Q: The target is small ribosomal subunit protein eS17: MGNIRQTNIKNISERLINNYQNVFSKDFEKNKHLVTKYSTIKSKVIRNRVAGYITRRMSLKTTITE

The starting binder is an antibody Fv: VH: QVQLQQPGAELVKPGASVKLSCKASGYTFTSYSMNWVKQRPGQGLEWIGNVFPFSGNTNYNEKFKNKATLTVDTSSSTAYMQLSSLTSDDSAFYYCVRDGLTGFAYWGQGTLVTVSA VL: EIVMTQAAPSVPVTPGESVSISCRSSKSLYHEYIARFMNWFLQRPGQSPQLLIYRVSNRLSGVPDRFSGSGSETAFTLRTSRVEAEDVGVYYCMQGFQIPATFGSGTKLELK

Computed backbone of the complex, before any changes:
Amino acid sequence: MGNIRQTNIKNISERLINNYQNVFSKDFEKNKHLVTKYSTIKSKVIRNRVAGYITRRMSLKTTITE
Amino acid sequence: QVQLQQPGAELVKPGASVKLSCKASGYTFTSYSMNWVKQRPGQGLEWIGNVFPFSGNTNYNEKFKNKATLTVDTSSSTAYMQLSSLTSDDSAFYYCVRDGLTGFAYWGQGTLVTVSA
Amino acid sequence: EIVMTQAAPSVPVTPGESVSISCRSSKSLYHEYIARFMNWFLQRPGQSPQLLIYRVSNRLSGVPDRFSGSGSETAFTLRTSRVEAEDVGVYYCMQGFQIPATFGSGTKLELK
């Protein structure tokens, strides 16, 4: 369950990031809205997990460059 | 009511730059991307690029990345597009358009830029 | 970039007729995780473009129910039944599936 679900969240998130360059940020609430707009996800739980992954990925990117 | 207010016209000389404004009202400015669209009179529509006001992130159509610069001033809820090195090919209507869940539902009335010697 | 093709530059109609306007994309606008951003606009003379249909088939609130949209991965249709004089103008399709967003060249709906 967890490993398979985490792989699906990662795959969805990475496809959104790759398809929509410079759309997402390190702001979770904004990213939630953007995931709703740009994806086919209907589940709020999955949408929130994807937005959380993207937010962390964007924040990690900033941390790495500092 | 969502409104995007643009000046009606700008007359500019070749080689100059112009900074077009789009003042937004009736919604939370930082929640939606602002997009810019070019239309030469009697011609079709071209997407120039967008800006996300909450982050400042921009995306440009490759065709316009050396022509247009998109910025925002969140304190005044205003989006700007600067067009540089103007030529007659830049004479057109320029629209600002708010993007949201229902897409490009809210358009400004457009600014007619006329580049004339 | 994705090219949007509207093969018909104009479509003559008689008021009360039904009409279909076609648009084709150079690449599929379908992905299992990505929303299908294909939109239709009407631009009446002297006006800004007006959104009619978003995400292939969703009619924007306030748009008359005589307008409908449908489509596959690459072929899209806007239909309007019982054409009225206010429906005259240029119809544009647009994809937002991939950056840069791109518009079709437009199809002018003209009264005979």

Where do they meet?

A: On a largely helical target surface, where Val23, Leu34, Tyr20 and Tyr38 offer packing, and Arg15, Lys30 and Lys37 supply positive charge. HC and LC mark the binder's heavy and light chains, each numbered sequentially. All structures and outcomes here are computed predictions, untested by experiment.

Q: What does HC p.Phe52Ile, in CDR-H2, do?

A: It is predicted to weaken binding greatly. The phenylalanine rests against target Val23 and Leu34, which a shorter, branched side chain may cover poorly. The candidate has no reliable modelled placement.

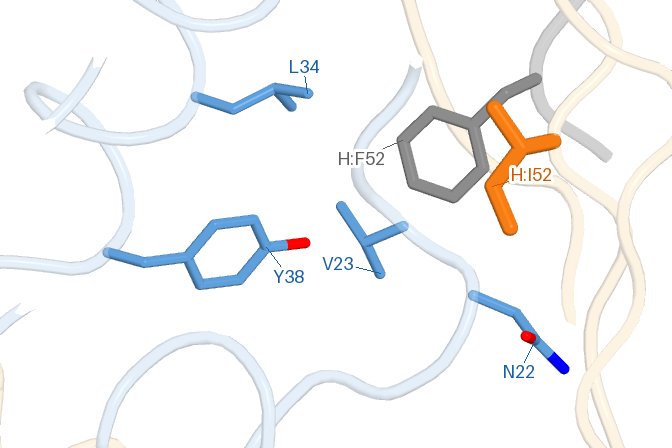
HC p.Phe52Ile near target Val23 and Leu34, with the old side chain gray, the new one orange and target residues blue. These views use one predicted model apiece and draw its polar contacts as dashes; the text counts only contacts that most of the models share.

Q: And HC p.Phe52Tyr with LC p.His31Glu, in CDR-L1?

A: Predicted binding weakens. HC Tyr52 keeps target Val23 and hydrogen-bonds to Tyr38, but loses Leu34. LC Glu31 forms a salt bridge with target Arg15, replacing histidine's hydrogen bond and packing. Elsewhere, packing on target Leu16 appears, while contacts with Tyr20, Gln21 and Thr40 drop out. Neither substitution can be blamed alone.

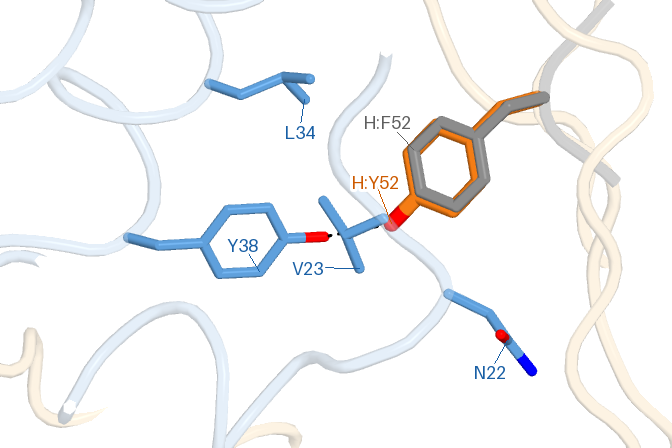
HC p.Phe52Tyr beside target Val23, Leu34 and Tyr38.

Q: What about LC p.Phe37Tyr, in CDR-L1?

A: This is expected to weaken binding sharply. The original ring lies against target Lys37 and Tyr38. An added hydroxyl may be hard to accommodate there, though the new geometry is too uncertain to tell.

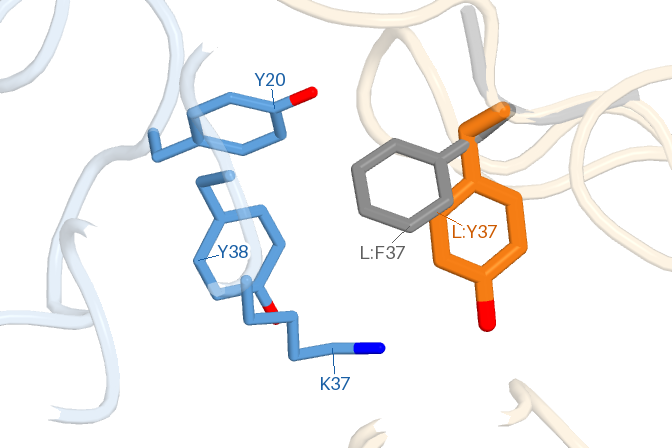
LC p.Phe37Tyr overlaid on the earlier pose, near target Lys37 and Tyr38.

Q: How does HC p.Phe52Gln fare?

A: Predicted binding is much weaker, with no dependable pose. A polar amide is probably a poor replacement for a ring against the target's hydrophobic Val23 and Leu34.

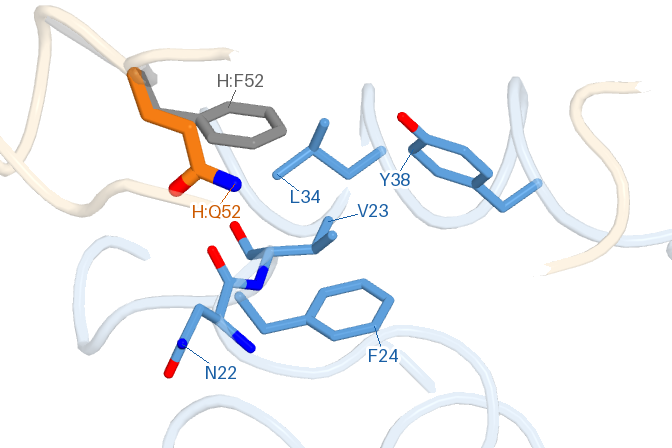
HC p.Phe52Gln overlaid on the earlier pose, near target Val23 and Leu34.

Q: And HC p.Asp99Ala, in CDR-H3, with LC p.Ile34Pro, in CDR-L1?

A: Together they greatly weaken predicted binding. Alanine cannot keep aspartate's salt bridge to target Lys37, and proline may distort the loop where isoleucine meets target Asn19 and Tyr20. The new contacts are uncertain, and the effects cannot be separated.

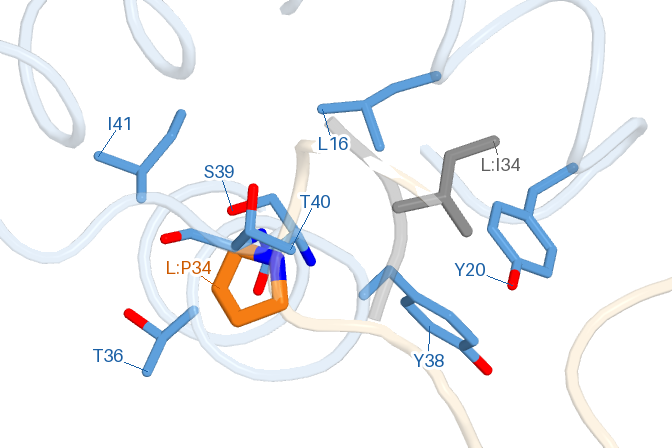
LC p.Ile34Pro overlaid on the earlier pose, near target Leu16, Tyr20 and Tyr38.

Q: What happens with HC p.Asn59Asp, in CDR-H2, plus LC p.Phe37Tyr?

A: Modelled binding weakens severely, leaving no trustworthy pose. Aspartate cannot donate asparagine's hydrogen bond to the backbone of target Gln21. However, the tyrosine alone already causes a large predicted loss, so aspartate's part is unknown.

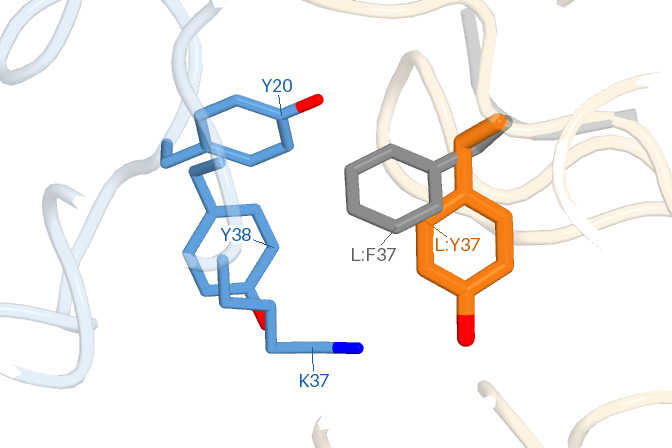
LC p.Phe37Tyr superimposed on the earlier pose, beside target Tyr20, Lys37 and Tyr38.

Q: And LC p.Ile34Leu with LC p.Phe37Leu?

A: This pair is predicted to weaken binding greatly. Both positions stay hydrophobic, but the shapes that meet target Asn19, Tyr20, Lys37 and Tyr38 change together. Without a reliable placement, contacts cannot explain the loss.

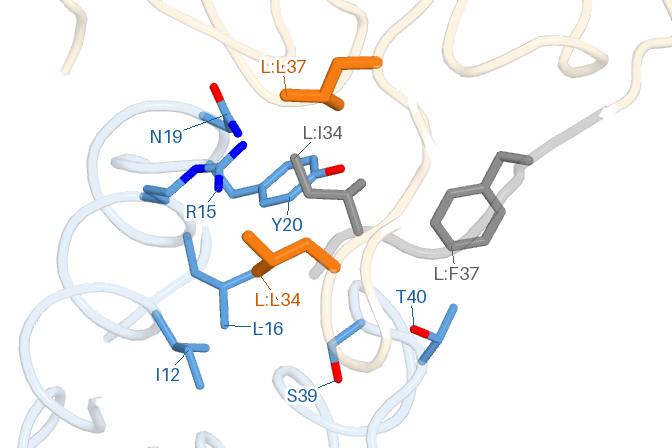
LC p.Ile34Leu and LC p.Phe37Leu, with target Leu16, Asn19 and Tyr20.

Q: What does HC p.Gly100Tyr do in CDR-H3?

A: Far weaker binding is predicted. Glycine's backbone hydrogen-bonds to target Lys37, and a bulky ring might crowd that approach or reshape the loop. Where this candidate sits is unclear.

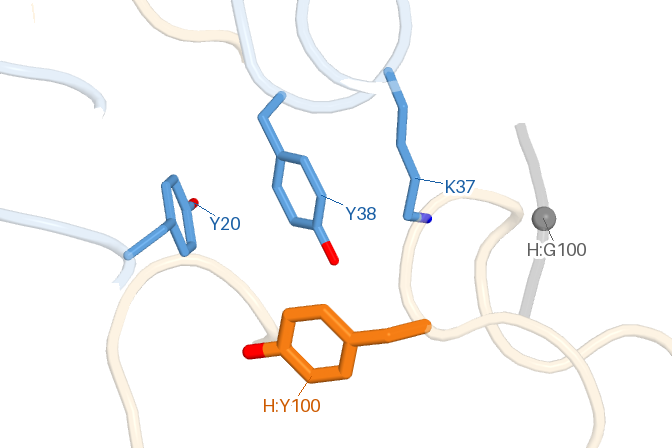
HC p.Gly100Tyr overlaid on the earlier pose, near target Lys37 and Tyr38.

Q: And HC p.Tyr32Asp, in CDR-H1?

A: It is predicted to strengthen binding and becomes the working design, replacing the starting one. Tyrosine only grazes target His33, whereas aspartate hydrogen-bonds to it. That bond, perhaps helped by negative charge near a basic surface, seems to outweigh lost packing between LC Tyr33 and target Arg15.

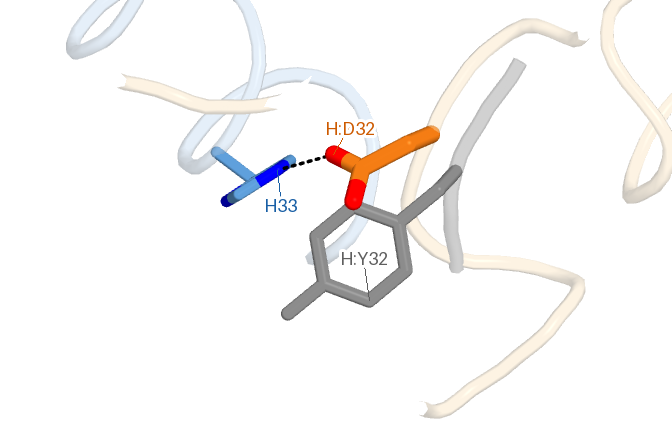
HC p.Tyr32Asp beside target His33.

Q: How about HC p.Phe54Leu, in CDR-H2?

A: Against the new working design, predicted binding weakens. Leucine keeps the contact with target Lys30 and adds Asp27, so the contacts alone do not explain it. A flat ring may cover lysine's hydrocarbon stem better.

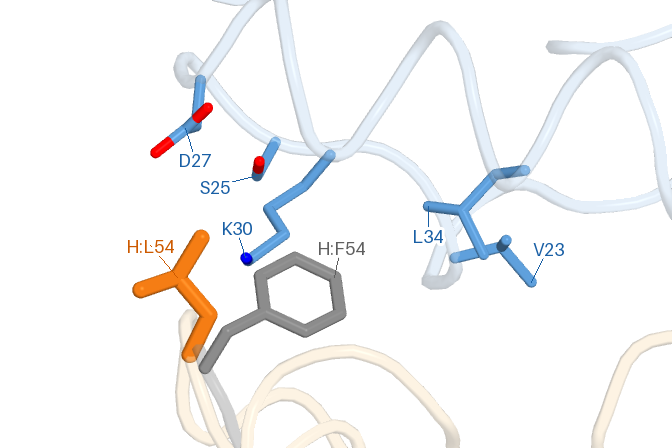
HC p.Phe54Leu near target Asp27 and Lys30.

Q: What about LC p.Tyr33Arg, in CDR-L1?

A: Binding is expected to weaken. Packing on target Ile12 and the backbone pairing with Thr40 both persist, and LC Ala35 gains contact with target Tyr38. The cause is not evident, though positive charge near target Arg15 could be unfavorable.

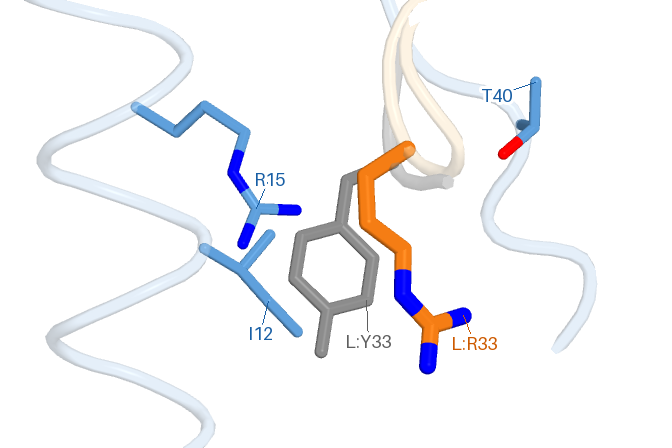
LC p.Tyr33Arg with target Ile12, Arg15 and Thr40.

Q: And HC p.Phe54Asp?

A: It weakens predicted binding. Aspartate still touches target Lys30 but forms no salt bridge. LC Ala35 gains packing on target Tyr38, while LC Glu32 loses its backbone hydrogen bond to target Thr40. As with leucine, losing the ring may be what matters.

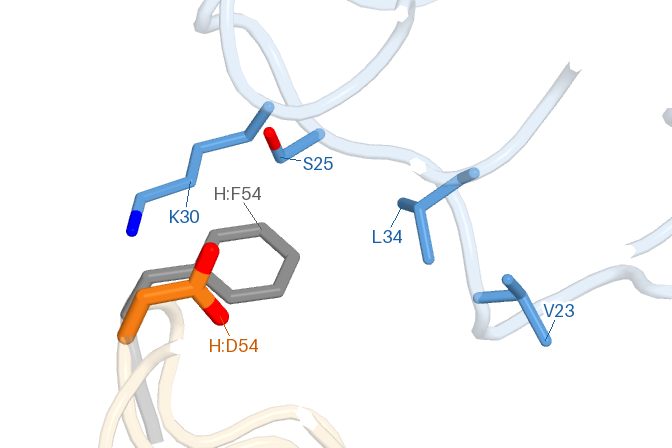
HC p.Phe54Asp near target Ser25 and Lys30.

Q: What comes of LC p.Phe97Pro, in CDR-L3?

A: The prediction is weaker binding. Backbone hydrogen bonds to target Asn19 and Tyr20 give way to packing on Tyr20 and Tyr38, and CDR-L1 contacts rearrange. Proline lacks a backbone NH and restricts loop shape, which plausibly costs those bonds.

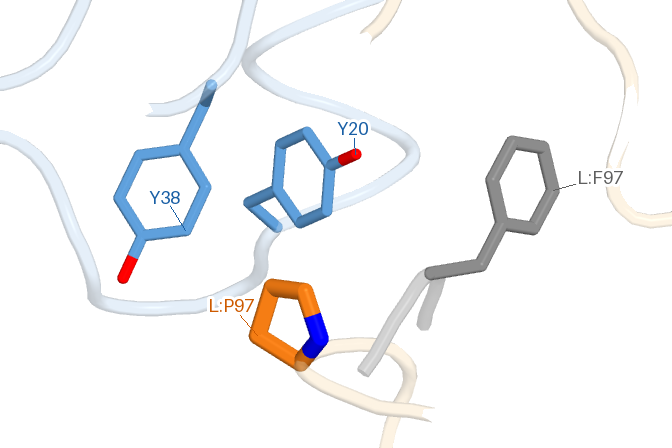
LC p.Phe97Pro near target Tyr20 and Tyr38, with the old binder overlaid on the new pose.

Q: And LC p.Ile34Leu alone?

A: Predicted binding strengthens, and the working design takes it on. Leucine retains target Arg15 and Asn19 and exchanges Tyr20 for Leu16, while LC Ala35 gains packing on target Tyr38. Branching farther from the backbone may fit this helix better.

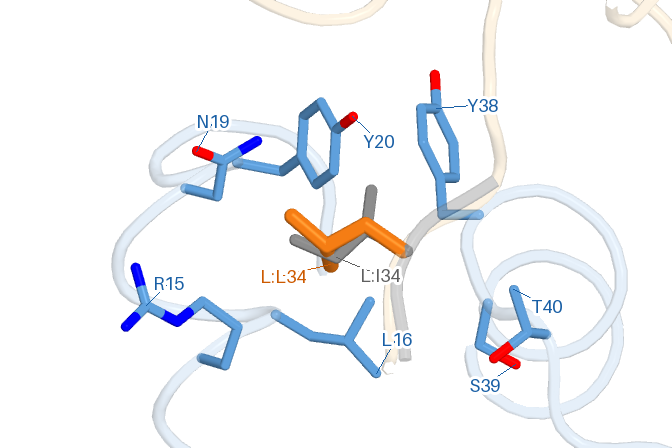
LC p.Ile34Leu among target Arg15, Leu16, Asn19 and Tyr20.

Q: What about HC p.Ser31Asp, in CDR-H1, with LC p.Phe37Leu?

A: The pair is predicted to strengthen binding, and both are carried forward. Serine's hydrogen bond to target Lys30 becomes a salt bridge. LC Leu37 keeps target Tyr38 but releases Lys37. LC Arg55 gains hydrogen bonds to the target backbone at Thr36 and Lys37, and LC Ala35 meets target Ser39.

Neither substitution earns separate credit. The leucines at LC 34 and 37, which fare badly in the starting design, now coexist, suggesting that their effect depends on the CDR-H1 aspartates.

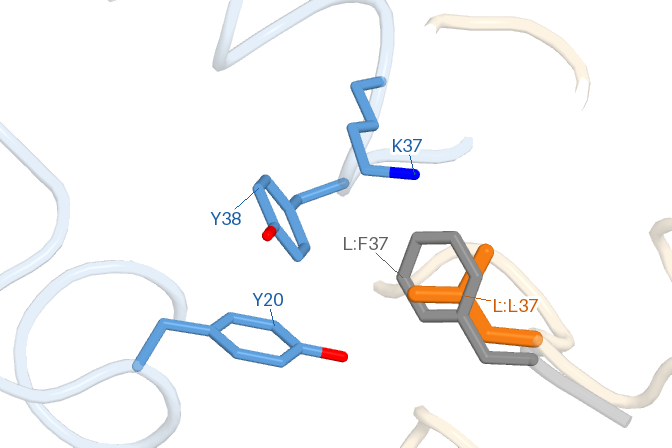
LC p.Phe37Leu near target Tyr20, Lys37 and Tyr38.

Q: And LC p.Tyr33Ser with LC p.Leu34Ser?

A: Modelled binding weakens. LC Ser33 keeps target Ile12 and its backbone bonds to Thr40, but loses Asn11 and Arg15. LC Ser34 only brushes the target, giving up leucine's packing on Arg15, Leu16 and Asn19. LC Glu32's backbone bond also moves from target Thr40 to Arg15. Together, the serines probably leave too much helix uncovered.

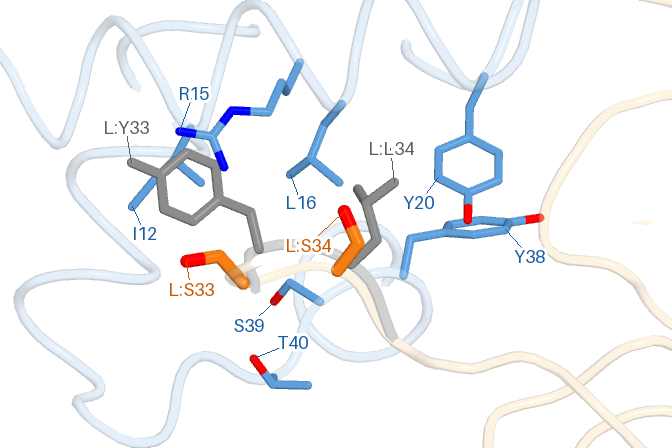
LC p.Tyr33Ser and LC p.Leu34Ser near target Ile12, Arg15, Leu16 and Thr40.

Q: How does LC p.Tyr33His fare?

A: Predicted binding is essentially unchanged, so tyrosine stays. Histidine preserves packing on target Ile12 and the backbone pairing with Thr40. It loses target Asn11, Arg15 and further hydrogen bonding to Thr40, suggesting those contacts matter less.

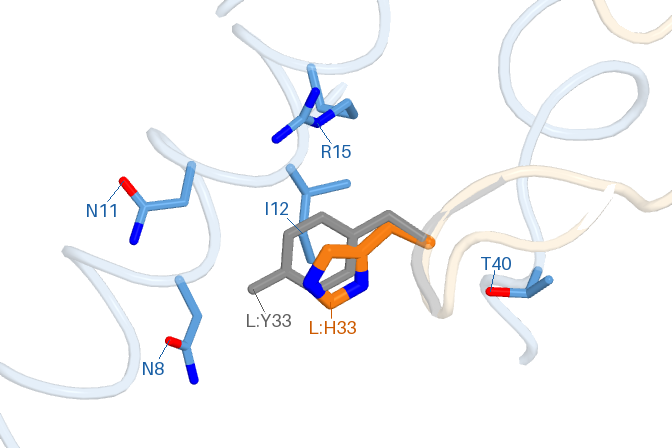
LC p.Tyr33His beside target Asn11, Ile12, Arg15 and Thr40.

Q: Which design is best overall?

A: The one carrying HC p.Ser31Asp, HC p.Tyr32Asp, LC p.Ile34Leu and LC p.Phe37Leu. It has a confidently modelled interface and is predicted to bind far more strongly than the start.

Its sequence is: VH: QVQLQQPGAELVKPGASVKLSCKASGYTFTDDSMNWVKQRPGQGLEWIGNVFPFSGNTNYNEKFKNKATLTVDTSSSTAYMQLSSLTSDDSAFYYCVRDGLTGFAYWGQGTLVTVSA VL: EIVMTQAAPSVPVTPGESVSISCRSSKSLYHEYLARLMNWFLQRPGQSPQLLIYRVSNRLSGVPDRFSGSGSETAFTLRTSRVEAEDVGVYYCMQGFQIPATFGSGTKLELK

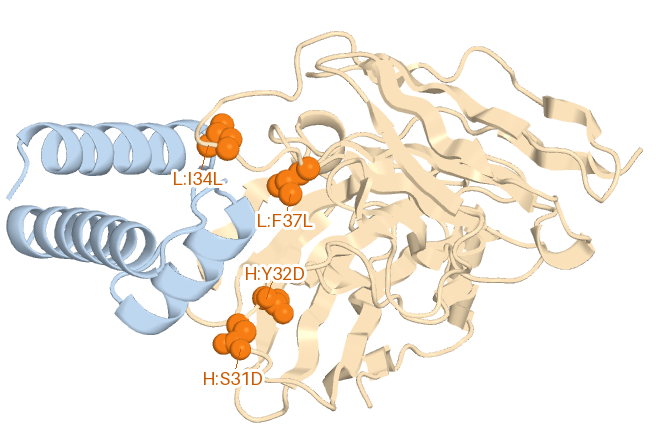
The final complex, with the target pale blue, the binder pale orange and substituted side chains as orange spheres.

Q: What does this target want from a binder?

A: The predictions favor aspartates at HC 31, 32 and 99, facing target Lys30, His33 and Lys37, although only HC 32 is varied alone. They favor phenylalanine at HC 52, over target Val23 and Leu34, and at HC 54, along target Lys30. Alongside those aspartates, leucines suit LC 34 and 37, against target Leu16 and Tyr38, and either tyrosine or histidine suits LC 33, over target Ile12.

They also favor preserving the backbone hydrogen bonds of HC Gly100 and LC Tyr33, Ala35 and Phe97. They argue against replacing either CDR-H2 phenylalanine, and against bulk at HC 100, proline at LC 97, tyrosine at LC 37, arginine at LC 33, or shrinking LC 33 and 34 together.